# Shaping a helical minibinder for a restriction endonuclease subunit

A tyrosine stands beside a proline in a helical stretch of restriction endonuclease subunit R from Cylindrospermopsis. Around its ring lie leucines, a tryptophan and many acidic side chains. This is the site addressed by our 63-residue, two-helix minibinder, and the target sequence may represent just one domain of the protein.

Target: MEKLTLSKISKADLKRFVQLEEKGIGSYEWLNLESITITQDEQQQVGYIQSHLLNYSIHLMNEATIWARGIYPFLLLAERGKIQALAEVLLQAKYPQFELEGIADGLLARSVVDSVEVPYLVVVEAKKGLDNQNPLSQLYGQLLAAGRLNWQEDRQDPQEVYGCYTIADVWTFVHGKIEGMESEKLRMELEFSREYSSKNEGEIILKILKKIVTNHINVH

Starting binder: NFLAAARFFHEFYRFLREALADSGDDDPELREELYQLWDALLDMFAMARERYRRERRRRRRRR

Structure prediction before any mutation:
């Protein structure tokens, strides 16, 4: 059993065990926001978040400040029912040939009194700037870990998990479809959104998060 | 511990969000005070997150 640490994982590490099918940027159904509304309260709170990002020099903010002011509040706005925003969540997942371990910067998942429960809906990888390592490999690992944990609960194959990575105020959403959970031929298909700037597209970001959470609640 | 702090910040955020929704346009001074509390809460959350990450790195000794 090889142990892969999410903070150090590379795409080459993942490809030894997982067939990655990166389908690229597209007009996918999970990005169709026609049915998603933003309340006046949510509009005002998004506006407040955006005013902070516009009125303060983001390059002077450290990573924790960017997270707290410009990322986590969007997760909090997307909460509904038992799906809650969580931070600094340990992900540990065991596949037949490898194990994943690491910390998710943010998460939208079911939460019951001080504990994180399945399902894990959205995993978040946040970086301060371009001089950091590419966050994509870390996000892929988080998607695989979350999908494995969800599969252990319901045994559905394939598993679908969403994520996003951020570089400062720029968000990219990713949909992961993971299949072959009991097979030696593990495969993950990946669909990508375009980039969204939280400085002026915060409502779109919130709508995407709400779409993912609302779709889950409506089916379960 | 960070999990306890996160739960406190989470519950306090829900309180502020409800208060902001209830205040609406009726009391702009109250709304500004609520956003100032929100800013302070987020700064403390950022500090708690950084302390937790620092402590965890220190406990991971290289062997």
């Amino acid at each position: 059993m090889e142990k892969l640490t999410l903070s150090k994982i590379s795409k080459a590490d993942l490809k030894r065990f997982v067939q990655l099918e990166e389908k690229g940027i597209g007009s996918y159904e999970w990005l169709n926001l026609e049915s998603i509304t933003i309340t006046q309260d949510e509009q005002q709170q998004v506006g407040y978040i955006q005013s902070h990002l516009l009125n303060y020099s983001i390059h002077l903010m450290n990573e924790a400040t960017i997270w707290a002011r410009g990322i986590y509040p969007f997760l909090l706005l997307a909460e509904r029912g038992k799906i809650q925003a969580l931070a600094e969540v340990l992900l540990q997942a065991k596949y037949p040939q490898f194990e994943l371990e690491g910390i998710a910067d943010g998460l939208l998942a079911r939460s019951v009194v001080d504990s994180v429960e399945v399902p894990y809906l959205v995993v978040v990888e946040a970086k301060k700037g371009l001089d950091n390592q590419n966050p994509l490999s870390q996000l892929y690992g988080q998607l695989l870990a979350a999908g494995r944990l969800n599969w252990q609960e319901d045994r559905q194959d394939p598993q679908e998990v969403y994520g996003c990575y951020t570089i400062a105020d720029v968000w990219t959403f990713v949909h992961g479809k993971i299949e072959g959970m009991e097979s030696e031929k593990l495969r993950m298909e990946l669909e990508f959104s375009r980039e969204y700037s939280s400085k002026n597209e915060g409502e779109i970001i919130l709508k995407i998060l709400k779409k993912i959470v609302t779709n889950h609640i409506n089916v379960h | 511990n960070f999990l306890a702090a996160a739960r406190f910040f989470h519950e306090f955020y829900r309180f502020l969000r409800e208060a902001l929704a209830d205040s609406g346009d009726d009391d702009p001074e109250l709304r500004e005070e609520l956003y100032q509390l929100w800013d302070a809460l987020l700064d403390m959350f950022a500090m708690a997150r950084e302390r937790y990450r620092r402590e965890r790195r220190r406990r991971r000794r290289r062997r």

All structures here are computed, so every effect on binding is a prediction and none is a measurement.

That tyrosine is target Y72. The binder's first helix runs past target D41, Q45, L76 and E79, while its second meets target Y48, R69, Y72 and E88. Substitutions always refer to the binder. Each variant is built on, and compared with, the current lead, initially the starting sequence.

## L20A

What happens when a leucine in the first helix shrinks to alanine?

Prediction: L20A reduces predicted binding. Binder L20 only grazes target D41, yet with alanine the model finds no convincing placement for the binder. So marginal a contact hardly explains this, and the leucine may instead help hold the binder's helices together. The lead keeps L20.

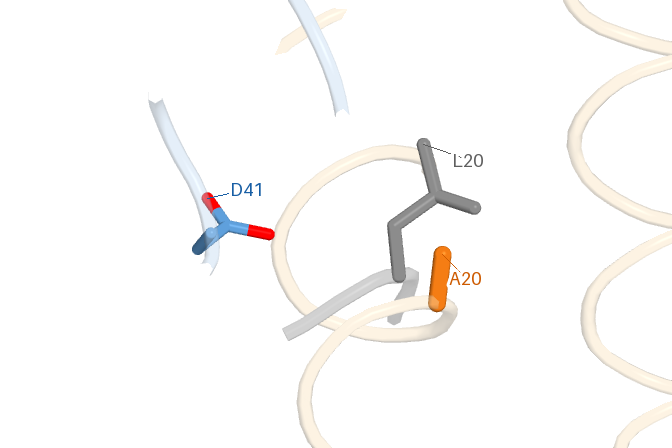
L20A near target D41, with the old side chain in gray, the new one in orange and target residues in blue. Here and below, any dashes link polar atoms that lie close in one sampled model; some don't hold up in repeat predictions, and the text doesn't count them.

## L3Y

How does a tyrosine fare near the start of the first helix?

Prediction: L3Y leaves predicted binding essentially unchanged. Binder L3 has no lasting contact, whereas tyrosine rests against target D114. Elsewhere, binder L42 picks up target P73 and binder Y52 loses target E88. An aromatic ring probably gains little from lying against a charged loop residue, and L3 stays.

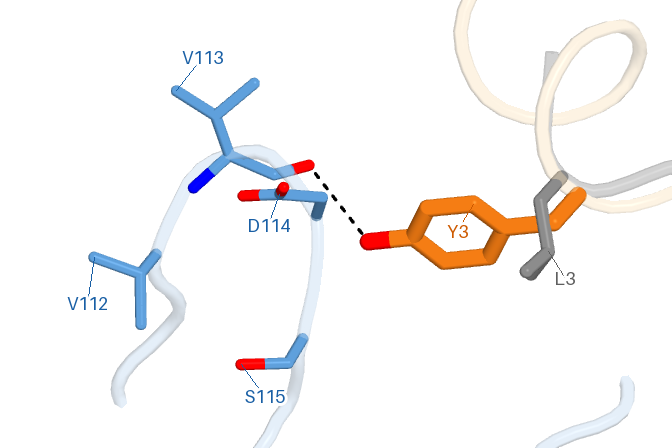
L3Y with target V112, V113, D114 and S115.

## Y13I

What if isoleucine replaces the tyrosine midway along the first helix?

Prediction: With Y13I, predicted affinity holds about level. Binder Y13 hydrogen-bonds to target Q45 and leans on target L76. Isoleucine keeps only the leucine contact, and some other interactions fade, including the salt bridge from binder R17 to target E42. Nonpolar contact with L76 may be what matters most here. The lead retains Y13.

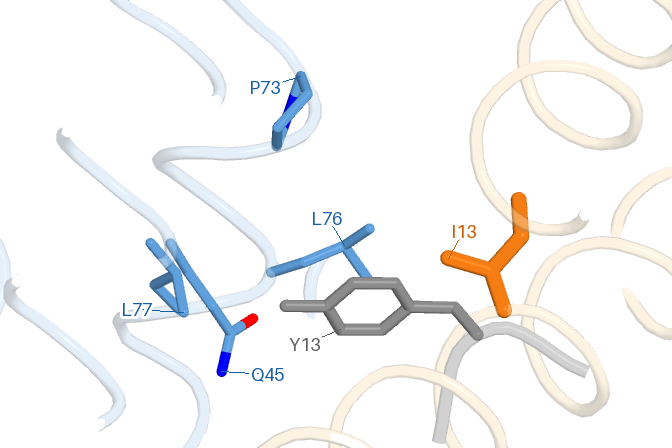
Y13I with target Q45, P73, L76 and L77.

## Y35H

How does histidine compare with tyrosine early in the second helix?

Prediction: The predicted effect of Y35H is neutral. Either ring lies against target Y48, and the backbone hydrogen bond to that residue persists. The smaller ring appears to do the same job, and the substitution is not adopted.

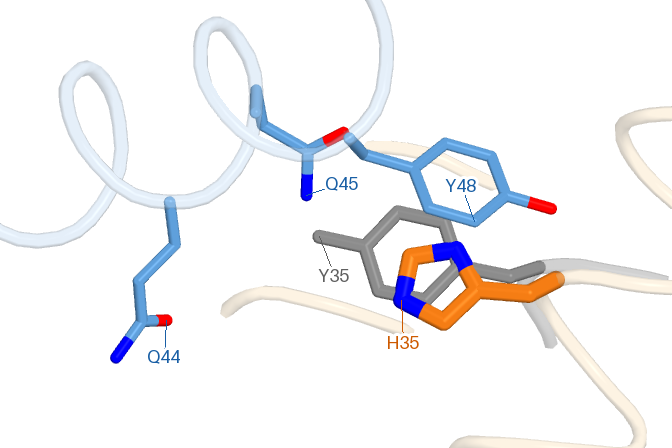
Y35H with target Q44, Q45 and Y48.

## R7Q+E50P+R53A

What follows from replacing charged residues on both helices?

Prediction: R7Q+E50P+R53A is predicted to destabilize the complex. In the lead, binder R7 pairs with target D114, binder E50 touches target A64, and binder R53 forms salt bridges with target E88 and D105. The variant has no reliable modeled pose. Lost charge pairing could be responsible, as could a helix-disrupting proline, but the effects cannot be separated. The lead stands.

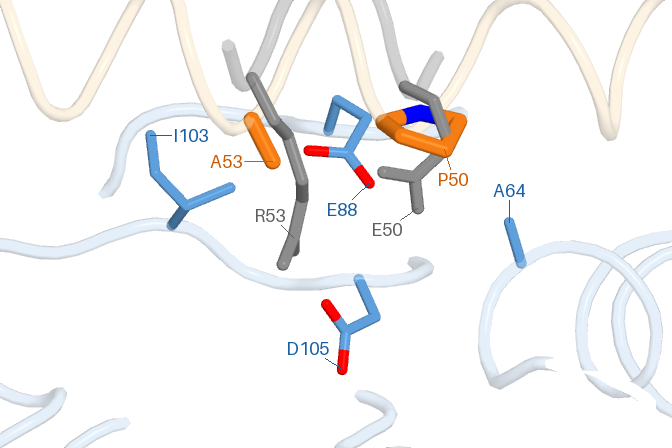
R53A and E50P with target A64, E88, I103 and D105.

## R14N+R31T+L42V

What do shorter side chains do at these three positions?

Prediction: Predicted binding is about the same with R14N+R31T+L42V. Binder position 14 gives up its salt bridge to target E79, and position 31 its hydrogen bond to target Q44. Binder V42 keeps the leucine's contact with target R69 and adds A68.

Elsewhere, binder F9 settles against target Y72 and L76, while binder D39 loses its salt bridge to target R69. New packing may offset the lost polar contacts. None of these substitutions is kept.

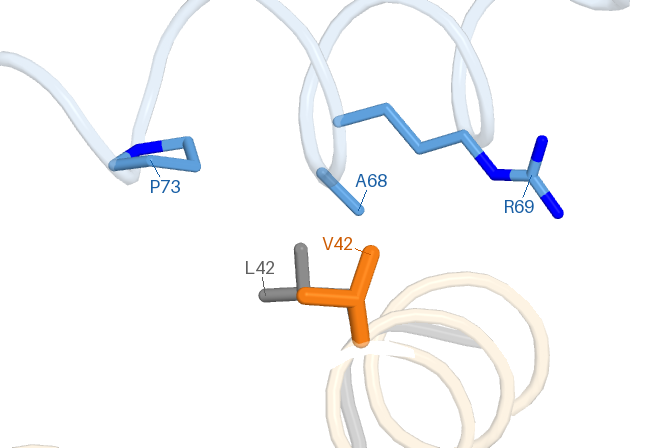
L42V with target A68, R69 and P73.

## R14M

What happens when position 14 alone becomes methionine?

Prediction: R14M makes no real difference to predicted affinity. The uncharged methionine merely brushes target E79, arginine's salt-bridge partner, and binder R17 lets go of target E42. Together with the previous variant, this suggests the E79 pairing is dispensable, perhaps because water competes for it. R14 remains.

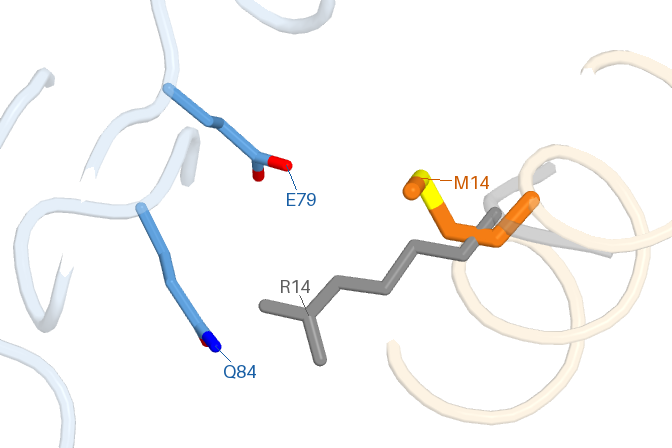
R14M with target E79 and Q84.

## R17N

What about asparagine in place of the arginine one turn farther along?

Prediction: Predicted affinity falls with R17N. Binder R17 forms salt bridges with target D41 and E42 and lies along target Q45 and L77. With asparagine, no dependable pose emerges. The short, neutral side chain probably supplies neither the reach nor the charge this acidic patch favors, so R17 stays.

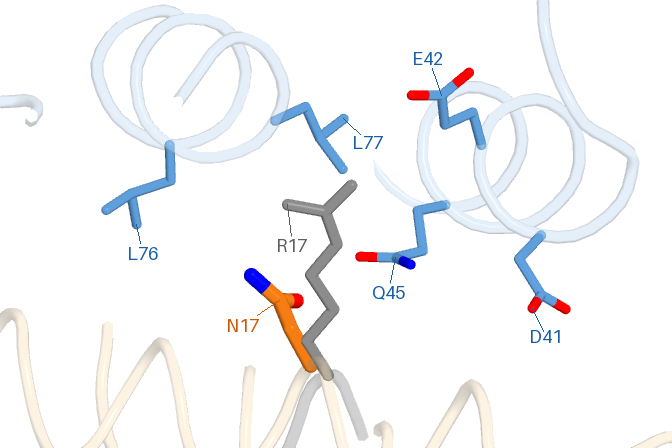
R17N with target D41, E42, Q45, L76 and L77.

## F45Y

What does adding a hydroxyl to this second-helix ring do?

Prediction: F45Y is predicted to stabilize the complex. Binder F45 rests on target Y72. Tyrosine preserves that contact, extends the packing to target W67 and A68, and hydrogen-bonds to W67. The likely benefit is a polar anchor added without sacrificing aromatic contact. This variant becomes the current lead.

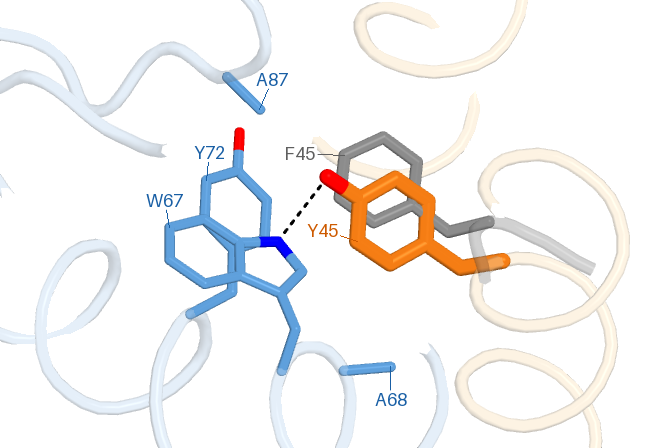
F45Y with target W67, A68, Y72 and A87.

## F9V

How does the design respond when a first-helix phenylalanine becomes valine?

Prediction: F9V greatly improves predicted binding. Binder F9 has no consistent target contact in the lead, but valine nestles against target Y72. Binder Y13 also gains packing with target Q45 and L77, and binder R17 with target D41, although binder R31 loses its hydrogen bond to target Q44.

Removing bulk plausibly lets the first helix seat more snugly, which would explain gains well beyond the substituted position. V9 joins Y45 in the lead.

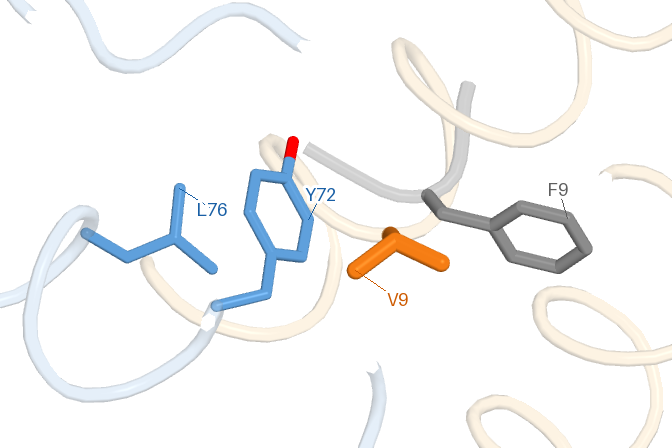
F9V with target Y72 and L76.

## H10A+E11R+E50H

What comes of changing two first-helix neighbors along with position 50?

Prediction: The predicted effect of H10A+E11R+E50H is positive. Binder H10 packs against target L76 and E79 and hydrogen-bonds to the latter, whereas alanine only skims target Y72 and L76. Binder E11 has no stable partner, but arginine forms a salt bridge with target D114. Binder H50 sits loosely by target N62 and A64, giving up glutamate's firmer contact with A64.

Binder Y13 also gains contact with target P73. Removing glutamates and adding arginine should suit an acidic surface, though no substitution can be credited alone. All three are carried forward.

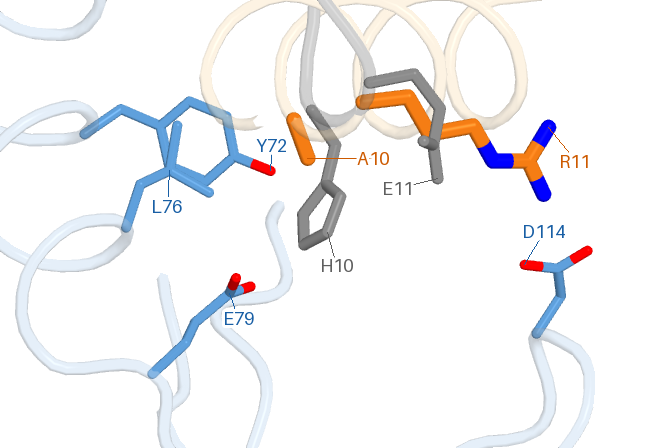
H10A and E11R with target Y72, L76, E79 and D114.

## R31Y

What if an arginine early in the second helix becomes tyrosine?

Prediction: Predicted affinity falls sharply with R31Y. Both side chains make only glancing contact with target Q44, so the local contacts do not explain the drop. Farther away, binder Y13 loses its packing with target P73, and binder D39 with target R69. Threonine was tolerated here in an earlier combination, so the trouble may be the bulky ring more than the missing charge. The lead keeps R31.

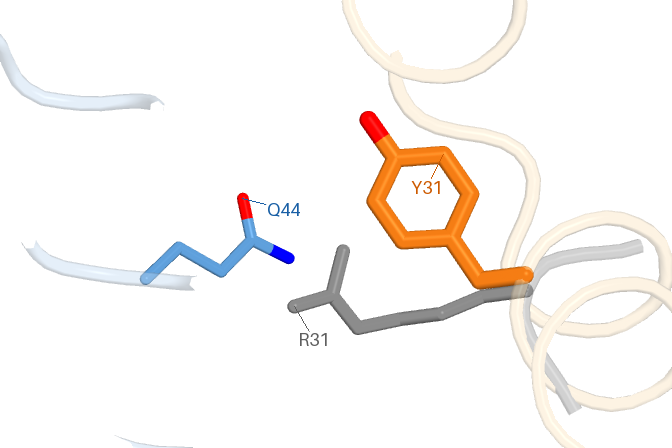
R31Y with target Q44.

## A10I

How does isoleucine compare with alanine at position 10?

Prediction: A10I is predicted to destabilize the complex severely. Isoleucine reaches target Y72, which alanine barely meets, but binder V9 loses its own contact there. Packing also disappears between binder F2 and target E88, and between binder R7 and target D114. New contacts from binder R14 to target L76 and A85, and from binder R31 to target Q44, do not compensate.

Histidine was accommodated here earlier, so isoleucine's branching close to the backbone may be what displaces its neighbor. A10 stays.

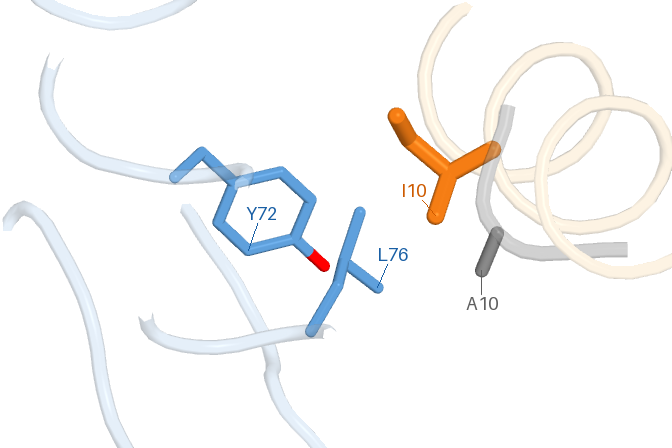
A10I with target Y72 and L76.

## R17K+R53Q+R56G

What happens when arginines give way to lysine, glutamine and glycine?

Prediction: R17K+R53Q+R56G greatly reduces predicted binding, and the binder shifts position. Binder K17 loses arginine's salt bridge to target D41 and only grazes target Q45, L76 and E79. Binder Q53 trades salt bridges with target E88 and D105 for a hydrogen bond to target E63. Binder G56 abandons target E88 and I103.

Weaker charge pairing on both helices is a likely cause, and glycine may also loosen the helix. The individual contributions are unresolved, and the lead is unchanged.

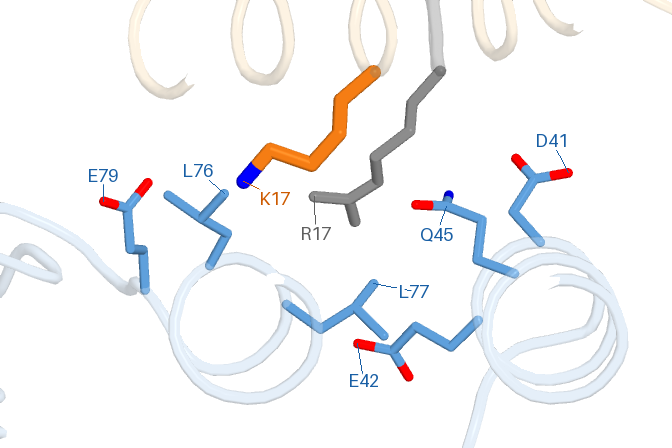
R17K with target D41, E42, Q45, L76, L77 and E79.

## F2N

What does a polar residue do near the binder's N-terminus?

Prediction: Predicted binding is effectively unchanged by F2N. Binder F2 lies against target E88, which asparagine scarcely reaches. Meanwhile, binder A6 gains contact with target Y72, binder R49 pairs with target E63, and binder D39 loses packing with target R69. The ring seems nonessential, but the lead retains it.

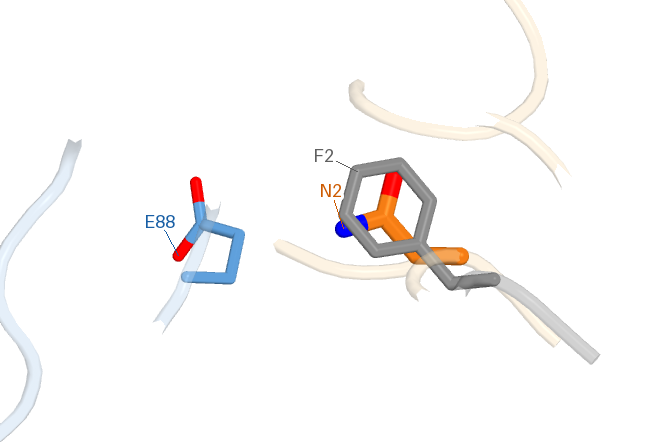
F2N with target E88.

## The resulting design

The best design overall carries F9V+H10A+E11R+F45Y+E50H. Its predicted binding is far better than that of the starting sequence, and its interface is modeled with confidence.

Final binder: NFLAAARFVARFYRFLREALADSGDDDPELREELYQLWDALLDMYAMARHRYRRERRRRRRRR

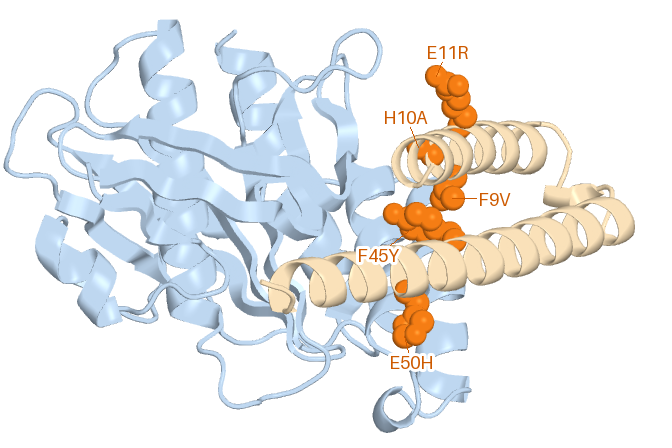
The whole final complex, with the target in pale blue, the binder in pale orange and side chains that differ from the start as orange spheres.

## What this target wants

The predictions favor a close fit around target Y72: a compact nonpolar residue at binder position 9, and a tyrosine at 45 that can also hydrogen-bond to target W67. Nearby, binder position 13 covers target L76 with either tyrosine or isoleucine. On the second helix, binder Y35 and W38 meet target Y48, while D39 and D43 pair with target R69, though of these only position 35 was varied.

Around that center, the models favor arginines facing acidic patches. Binder R17, opposite target D41, has the clearest support. Binder R7 and R11 pair with target D114, and R49, R53 and R56 with the patch at target E88 and D105, but their individual contributions remain untested. Positions 2, 3 and 14 appear more forgiving.

The predictions argue against phenylalanine at binder position 9, isoleucine at 10, asparagine at 17, alanine at 20 and tyrosine at 31. They also disfavor the combinations that strip arginines from the second helix while introducing proline or glycine. An added contact appears to help only when the rest of the interface stays well seated.